Client: The target is KLTH0F17930p from Lachancea: MCPGVLVCRKQLFGTASLHNIVPSELSHGWEPQVELFEGLICVCELMSKNDDIPWYRIVFEWQDGGGEKRQGQVKFFGQTAIMKGTIDLNKTVKNREEWFEILMECSDQRSVALELRIKDIREDQNFRDLLFRIREEYEMIDEMMGESDDFGDFIG

The starting minibinder is: GARADYRELKALFREHHALSQEKPLDQDAIKAIQERIENFSLAAIEKYGPPENLKDPYGRTLVKYAQTLVPLSAKRKALEALQ

In silico complex, binder last:
């Protein structure tokens, strides 16, 4: 967790599954798709009191009451890297129409792309709407940070 | 005018971000710039009105930036109040 950064919002999108991705050339049954996780998908919005640029992270958590450990349990399964802008968003979540390719952090400083599906169609749409709003927000932030603006710096 | 206001808001936003990256942080400067940005953004929205009604690209873009920044400032302040 970055110092001075606080979770300002945690939005739940219900139950999701994560599977390995099978390349299309191998889809004829050579490498079977395996469910790696089924549980809760959340998006965490992070803000610093020192900056107005929000950050985002997608987090996957096991559902309560079904875990292996009871008291003081770890609910955490996995998460993306913190998304800090348009480049991170494009790299971390790719829309594949019926599913998402999501880039998950691994413990050895590597990332793995997985197939994300959100079970409920209404929650899936809410997630898509959130991603769209985040993208529009970052595009506007990118424009504000730019010193050179083709239409904004030229008159005449 | 709108061009000057546009350039000023961008400069304020960039200054805020730069201050947030310093080590150590100048908390007084950060708080001051945050107040300036919020006040400037609110004033711009009032002065120029809805961006869909503006023909001038500087004014239209300025108000769109201001409309993005005011909710972000509100989120930050709400978070601070909970801590």
């Amino acid at each position: 967790m970055c110092p001075g950064v606080l979770v300002c919002r945690k939005q739940l999108f219900g139950t999701a599954s994560l599977h390995n991705i099978v390349p299309s050339e191998l889809s004829h049954g050579w490498e079977p798709q395996v469910e790696l996780f089924e549980g809760l998908i959340c998006v965490c919005e992070l803000m610093s009191k020192n900056d107005d640029i929000p950050w985002y992270r997608i987090v996957f958590e096991w559902q309560d009451g079904g875990g292996e450990k009871r008291q003081g349990q770890v609910k955490f399964f996995g998460q993306t890297a913190i998304m800090k802008g348009t480049i991170d968003l494009n790299k971390t979540v790719k829309n594949r129409e019926e599913w998402f390719e999501i880039l998950m952090e691994c413990s050895d400083q590597r990332s793995v792309a997985l197939e994300l599906r959100i079970k409920d169609i209404r929650e899936d749409q809410n997630f898509r709407d959130l991603l769209f709003r985040i993208r529009e927000e970052y595009e506007m932030i990118d424009e504000m940070m730019g010193e050179s603006d083709d239409f904004g710096d030229f008159i005449g | 005018g709108a061009r000057a206001d546009y350039r000023e808001l961008k400069a304020l936003f960039r200054e805020h971000h730069a201050l947030s990256q310093e080590k150590p942080l100048d908390q007084d400067a950060i708080k001051a710039i945050q107040e300036r940005i919020e006040n400037f953004s609110l004033a711009a929205i009032e002065k120029y009105g809805p961006p869909e009604n503006l023909k001038d690209p500087y004014g239209r873009t300025l108000v769109k930036y201001a409309q993005t920044l005011v909710p972000l400032s509100a989120k930050r302040k709400a978070l601070e109040a909970l801590q």

Consultant: All structures and binding effects here are computed predictions, not measurements.

Client: Is the Y65N, P71I variant a poorer binder than the starting design?

Consultant: No, it is predicted to be better, and becomes the parent sequence. On binder helix 3, Y65 rests against target E143 and M144; the smaller N65 keeps M144, adds M140 and hydrogen-bonds to E143. Binder Y6 and L9 also gain contact with target E143 and M144, respectively. Position 71 makes no lasting contact, so N65 is the likelier contributor, though neither swap is isolated.

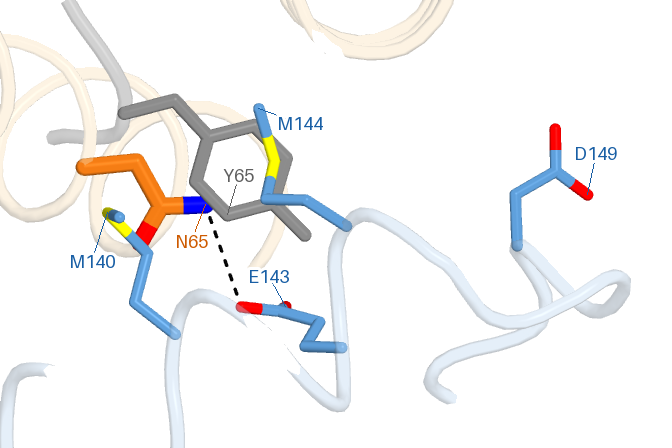
Y65N, with the old side chain gray, the new one orange, and target M140, E143, M144 and D149 blue. Each close-up shows one of several predicted models, with close polar atoms joined by dashes; the text goes by what most predictions agree on, which may be fewer bonds.

Client: Does L72E with E80A weaken or strengthen the binder's grip?

Consultant: It greatly weakens the predicted grip, leaving no reliable pose. In the parent sequence, helix 3's L72 lies against target D52 and P54, and E80 against target K49. A glutamate near D52 may be repelled, while alanine removes a negative charge near K49.

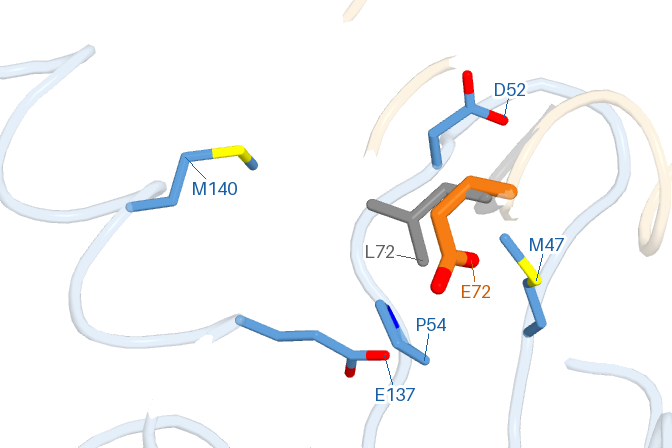
L72E overlaid on the parent pose, near target D52 and P54.

Client: Is K10M with Q21E expected to increase affinity?

Consultant: No; a large decrease is expected. On helix 1, K10 touches target M144 and hydrogen-bonds to the backbone of G146 and S148, while binder Q21 has no steady partner. The variant cannot be placed confidently, but methionine lacks lysine's hydrogen-bonding amine, a plausible cause.

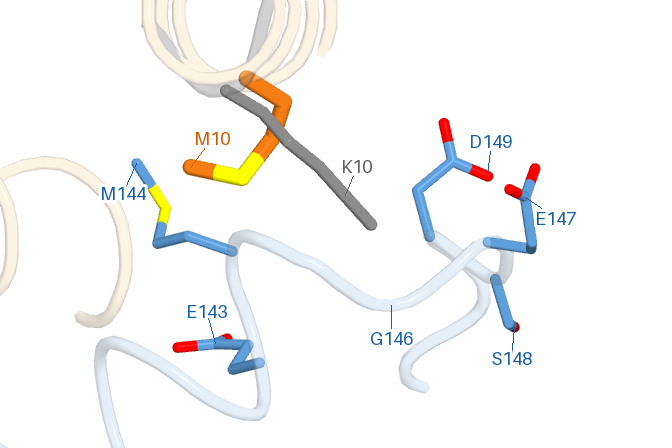
K10M overlaid on the parent pose, near target M144, G146 and S148.

Client: I only have budget for improvements. Does R3Q with L69A qualify?

Consultant: It doesn't; predicted binding falls sharply. Helix 3's L69 sits against target M140, which alanine only grazes, and binder F13 loses target I141 and M145. Position 3, on helix 1, merely brushes the target either way, so lost hydrophobic packing seems the likelier cause.

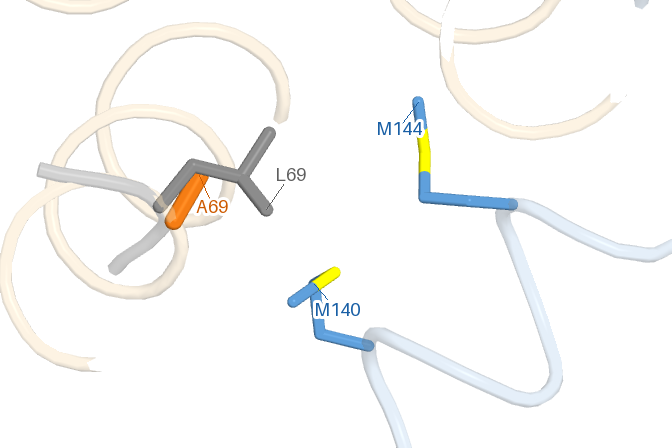
L69A beside target M140 and M144.

Client: How's binding affected by K10Y with L79I?

Consultant: Very negatively in the prediction, with no dependable pose. Tyrosine probably cannot reproduce K10's bonds to the target backbone. Helix 3's L79 nestles against target L6, C8 and M47, where isoleucine's different branching may fit poorly.

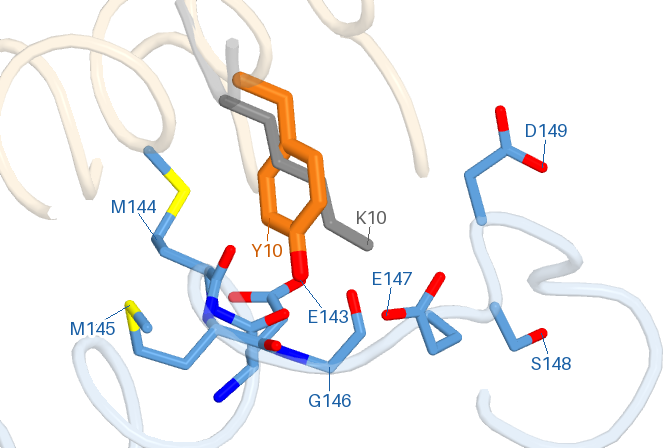
K10Y overlaid on the parent pose, near target M144, G146 and S148.

Client: If the parent sequence acquires F13L and L72V, which way does binding move?

Consultant: Far downward, the prediction says, and the pose is uncertain. Helix 1's F13 covers the target's hydrophobic I141, M144 and M145, while L72 meets target D52 and P54. Shrinking both side chains may loosen both patches.

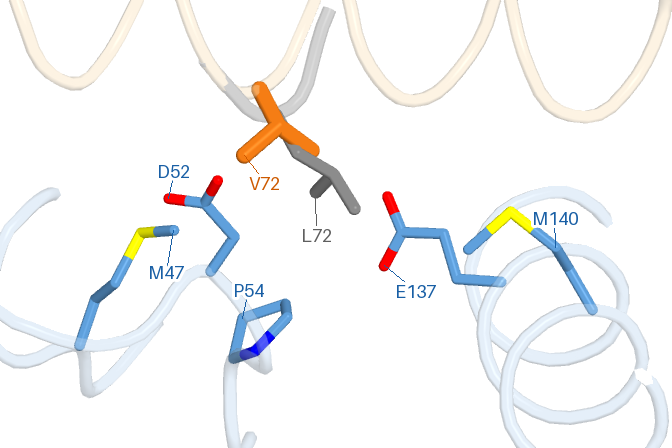
L72V overlaid on the parent pose, near target D52 and P54.

Client: Is the Q21H, L72V variant a poorer binder than the parent sequence?

Consultant: Yes, it is predicted to be poorer. V72 touches target I53 instead of D52 and P54, and binder K10 loses its backbone bonds; position 21 stays out of steady contact. The drop is milder than in the previous round, suggesting that F13L adds harm there.

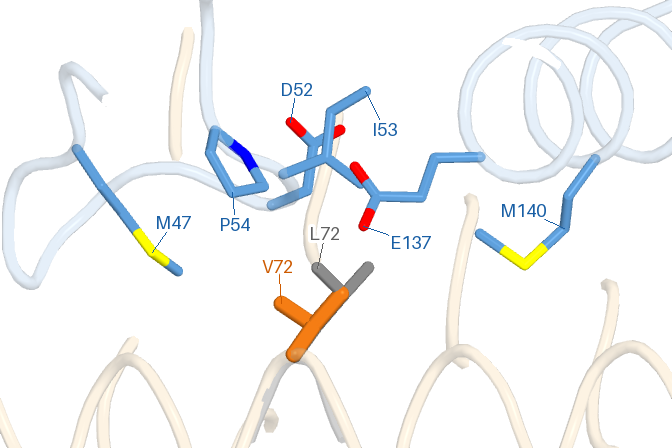
L72V beside target D52, I53 and P54.

Client: Does H16N with T61I weaken or strengthen the grip?

Consultant: It severely weakens the modelled grip, and no clear pose emerges. Helix 1's H16 hydrogen-bonds to the target's N50 backbone and leans on D51 and D52; helix 3's T61 meets target F151. Asparagine may fall short of that loop, or isoleucine may crowd F151.

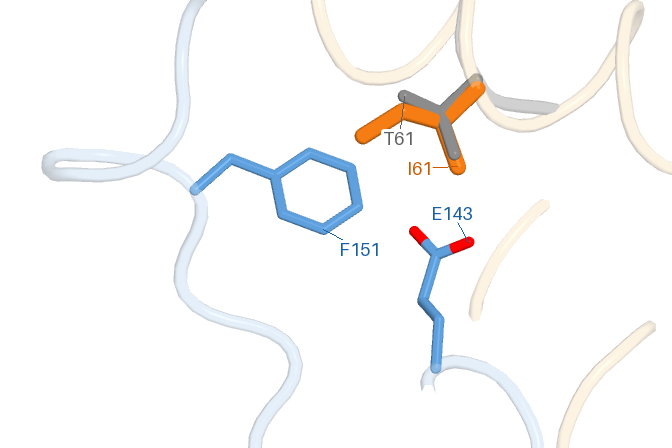
T61I overlaid on the parent pose, near target E143 and F151.

Client: Is Y58M with L72D expected to increase affinity?

Consultant: No; a steep decrease is expected, without a trustworthy pose. Helix 3's Y58 hydrogen-bonds to the target's D149 backbone and touches F151. Methionine lacks its ring and hydroxyl, and aspartate at 72 probably brings like charge near target D52.

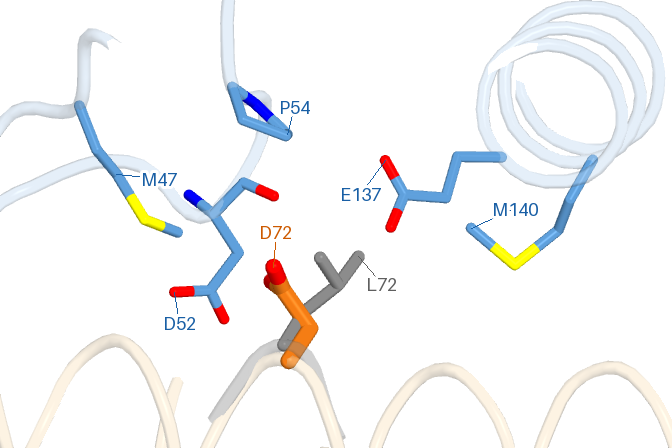
L72D overlaid on the parent pose, near target D52 and P54.

Client: Does H17V with N65S qualify for my budget?

Consultant: It doesn't; predicted binding is flat, so the parent sequence stays. On helix 1, valine preserves H17's contact with target M145. S65 keeps target M140 but gives up E143 and M144. Binder L69 picks up M144 and F13 gains target I53, perhaps compensating.

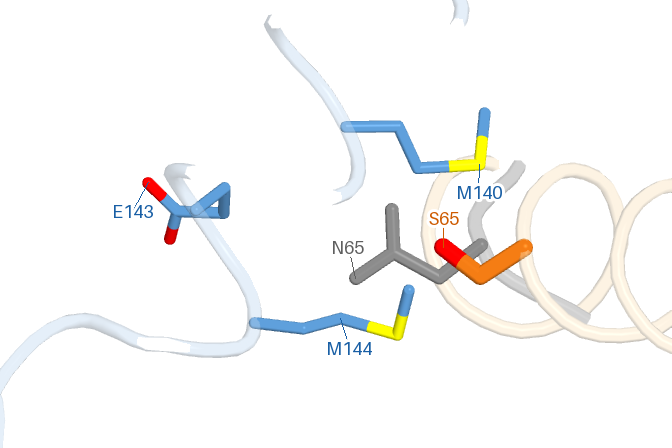
N65S beside target M140, E143 and M144.

Client: How's binding affected by K10Y with N65H?

Consultant: Negatively, by a wide predicted margin. With no settled pose, I can only infer that tyrosine forfeits K10's bonds to target G146 and S148, or that histidine fits poorly beside target E143 and M144.

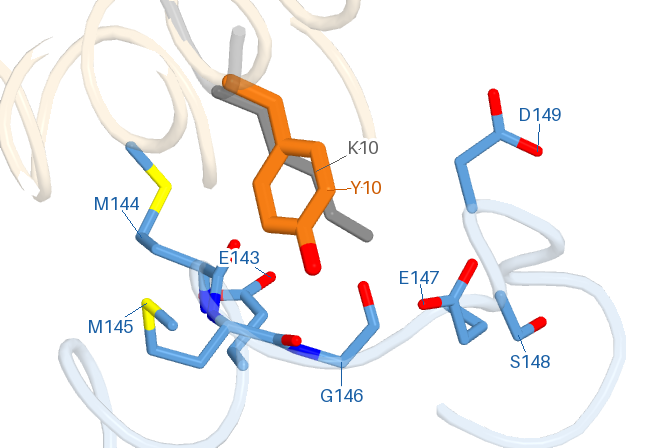
K10Y overlaid on the parent pose, near target E143, M144, G146 and S148.

Client: Suppose the parent sequence acquires R60Q and R76N. Where does binding go?

Consultant: Sharply downward in the prediction, with no convincing pose. Both sit on helix 3, where R60 has no steady partner but R76 lies along target K49 and forms a salt bridge with D52. Short, neutral asparagine cannot make that bridge, which may explain the loss.

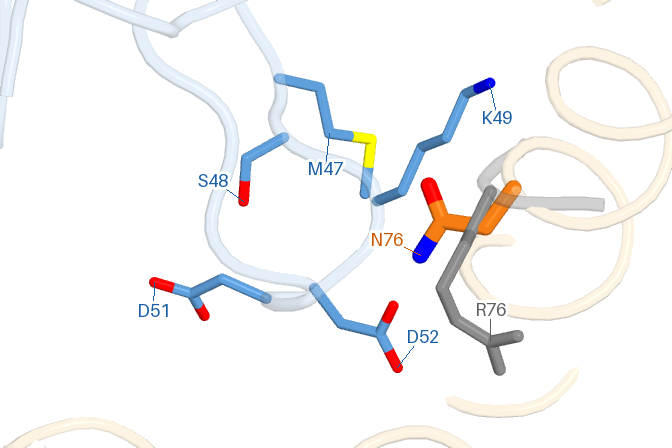
R76N overlaid on the parent pose, near target K49 and D52.

Client: Is the D28A, A43G variant a poorer binder?

Consultant: No, it is predicted to be equivalent. Neither helix 2 position steadily touches the target, before or after, and neither swap is kept.

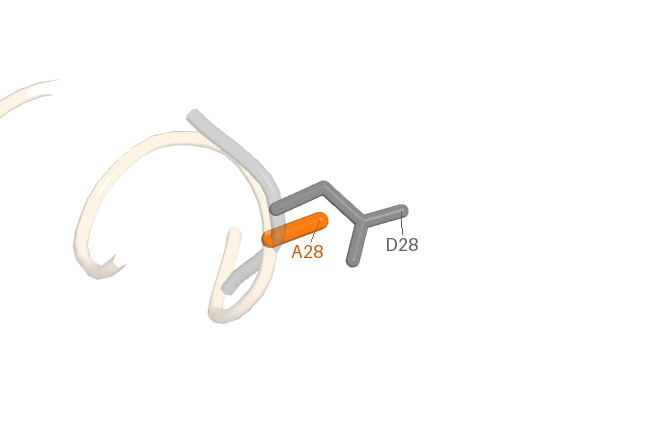
D28A, with no target residue close enough to draw.

Client: Does R7H with R60D weaken or strengthen the grip?

Consultant: Neither; the predicted grip is essentially unchanged, and the parent sequence stands. Helix 1's R7 forms a salt bridge with target D149, which histidine only skims, and position 60 remains unengaged. Binder R3 gains a bridge to target D150, possibly offsetting the loss.

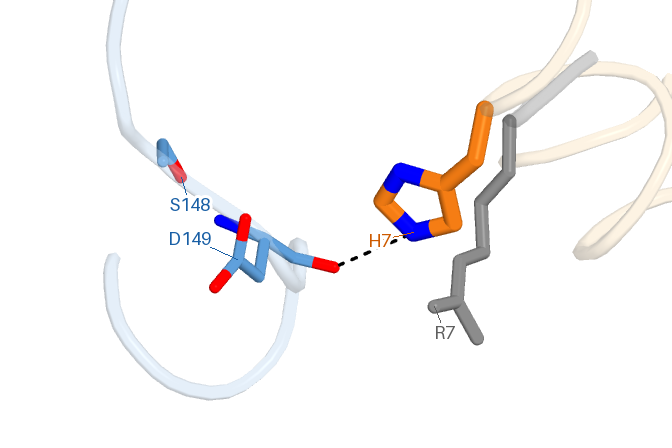
R7H beside target S148 and D149.

Client: Is F13H with R76G expected to increase affinity?

Consultant: No; a large decrease is expected, and placement is unreliable. Histidine is more polar than F13, probably a poor match for target I141, M144 and M145. Glycine removes the salt bridge to target D52 and may destabilize helix 3.

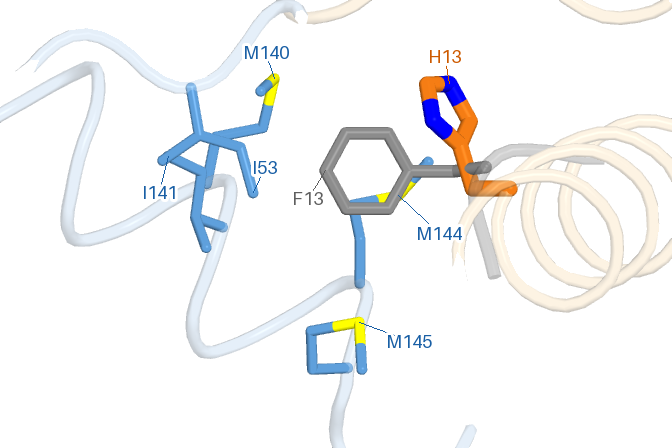
F13H overlaid on the parent pose, near target I141, M144 and M145.

Client: Does L9E with Q83R earn a place in my budget?

Consultant: It doesn't; computed binding drops heavily, with no firm pose. Helix 1's L9 touches target M144, an unlikely partner for a charge. At the binder's tail, Q83 hydrogen-bonds to target K49, which may repel arginine.

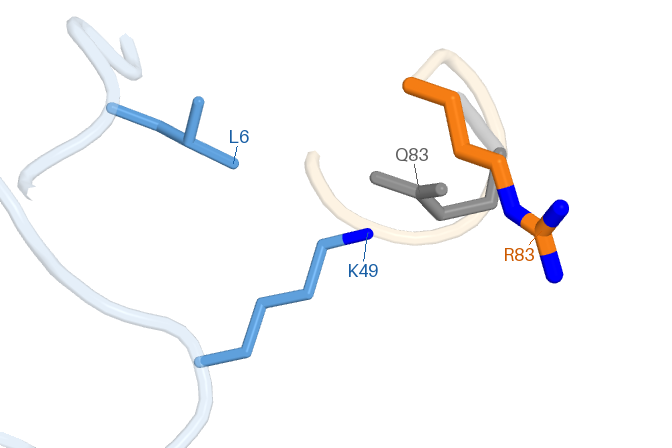
Q83R overlaid on the parent pose, near target L6 and K49.

Client: How's binding affected by Y6L with N65D?

Consultant: Negatively, as modelled. Helix 1's Y6 hydrogen-bonds to target E143 and touches D149 and F151; leucine holds none of these. D65 still meets target M140 and M144 but puts negative charge beside E143. Either swap could contribute.

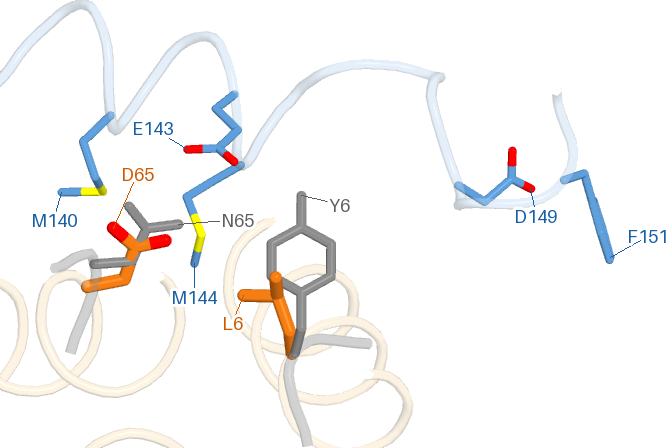
N65D and Y6L beside target M140, E143, M144, D149 and F151.

Client: If the parent sequence acquires F13A and R60E, which way does binding move?

Consultant: Far downward, by prediction. A13 retains target M144 but loses I141 and M145. Position 60 has no steady contact and accepts an acid in the R7H, R60D round, so the missing ring is the probable cause.

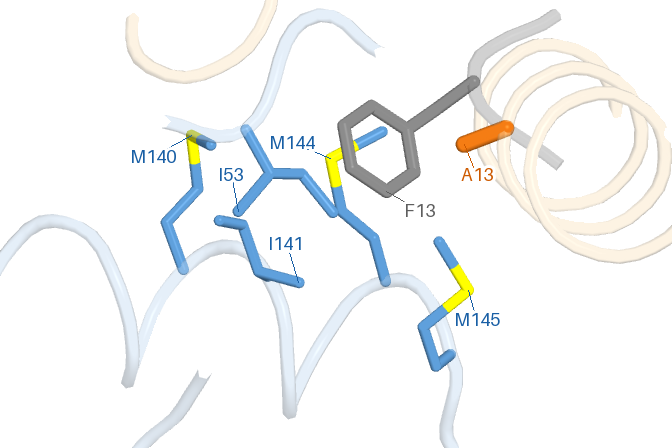
F13A beside target I141, M144 and M145.

Client: Is the E38P, S73A variant a poorer binder than the parent sequence?

Consultant: No, it is predicted to be better, and both swaps are kept. Position 38, on helix 2, has no steady partner, and 73, on helix 3, only grazes target D52 either way. Binder F13 and H17 regain target I53, and H17 bonds to target D51 again. Those contacts also return in the poorer Y6L, N65D variant, so they don't fully explain the gain.

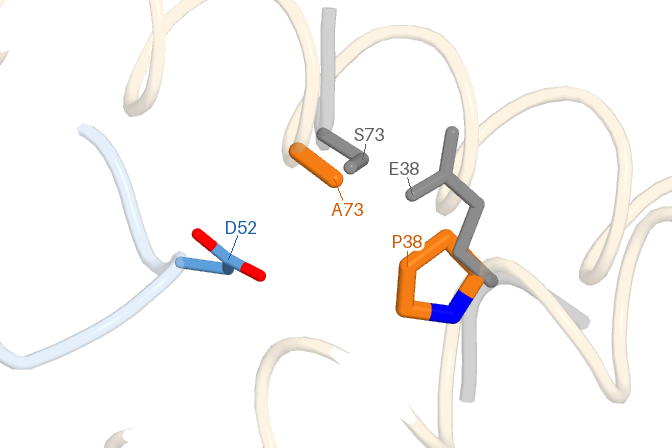
S73A and E38P, with target D52.

Client: Which design comes out best overall?

Consultant: The best predicted binder carries E38P, Y65N, P71I and S73A: GARADYRELKALFREHHALSQEKPLDQDAIKAIQERIPNFSLAAIEKYGPPENLKDPYGRTLVKNAQTLVILAAKRKALEALQ

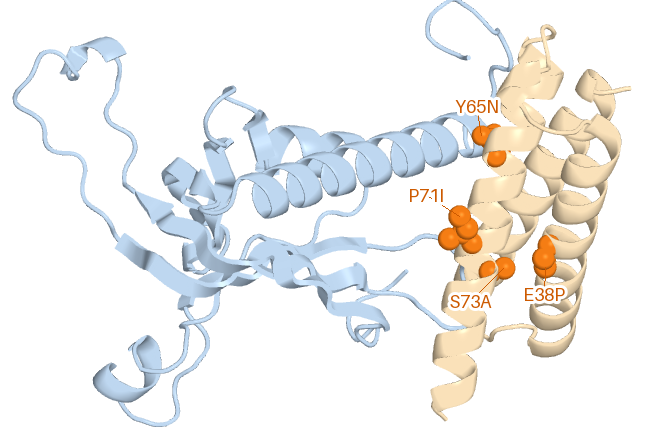
The final complex, target pale blue and binder pale orange, with side chains changed from the start as orange spheres.

Client: What does this target want from a binder?

Consultant: The predictions favor hydrophobic cover for the target's M140, I141, M144 and M145, supplied by the binder's aromatic F13 and leucines at 9 and 69, plus leucine at 72 against target P54. Around these, they favor hydrogen-bond donors: binder Y6 for target E143, and binder K10, H16 and Y58 for the backbone of the target's loops. They also favor positive charge at binder 76, facing target D52, and a small, neutral polar residue at binder 65.

They disfavor shrinking the hydrophobic anchors, replacing K10 or R76, and placing acids at binder 9, 65 or 72. Binder positions 7, 17, 28, 43 and 60 look more tolerant. Because the swaps come in pairs, each single-position preference remains an inference.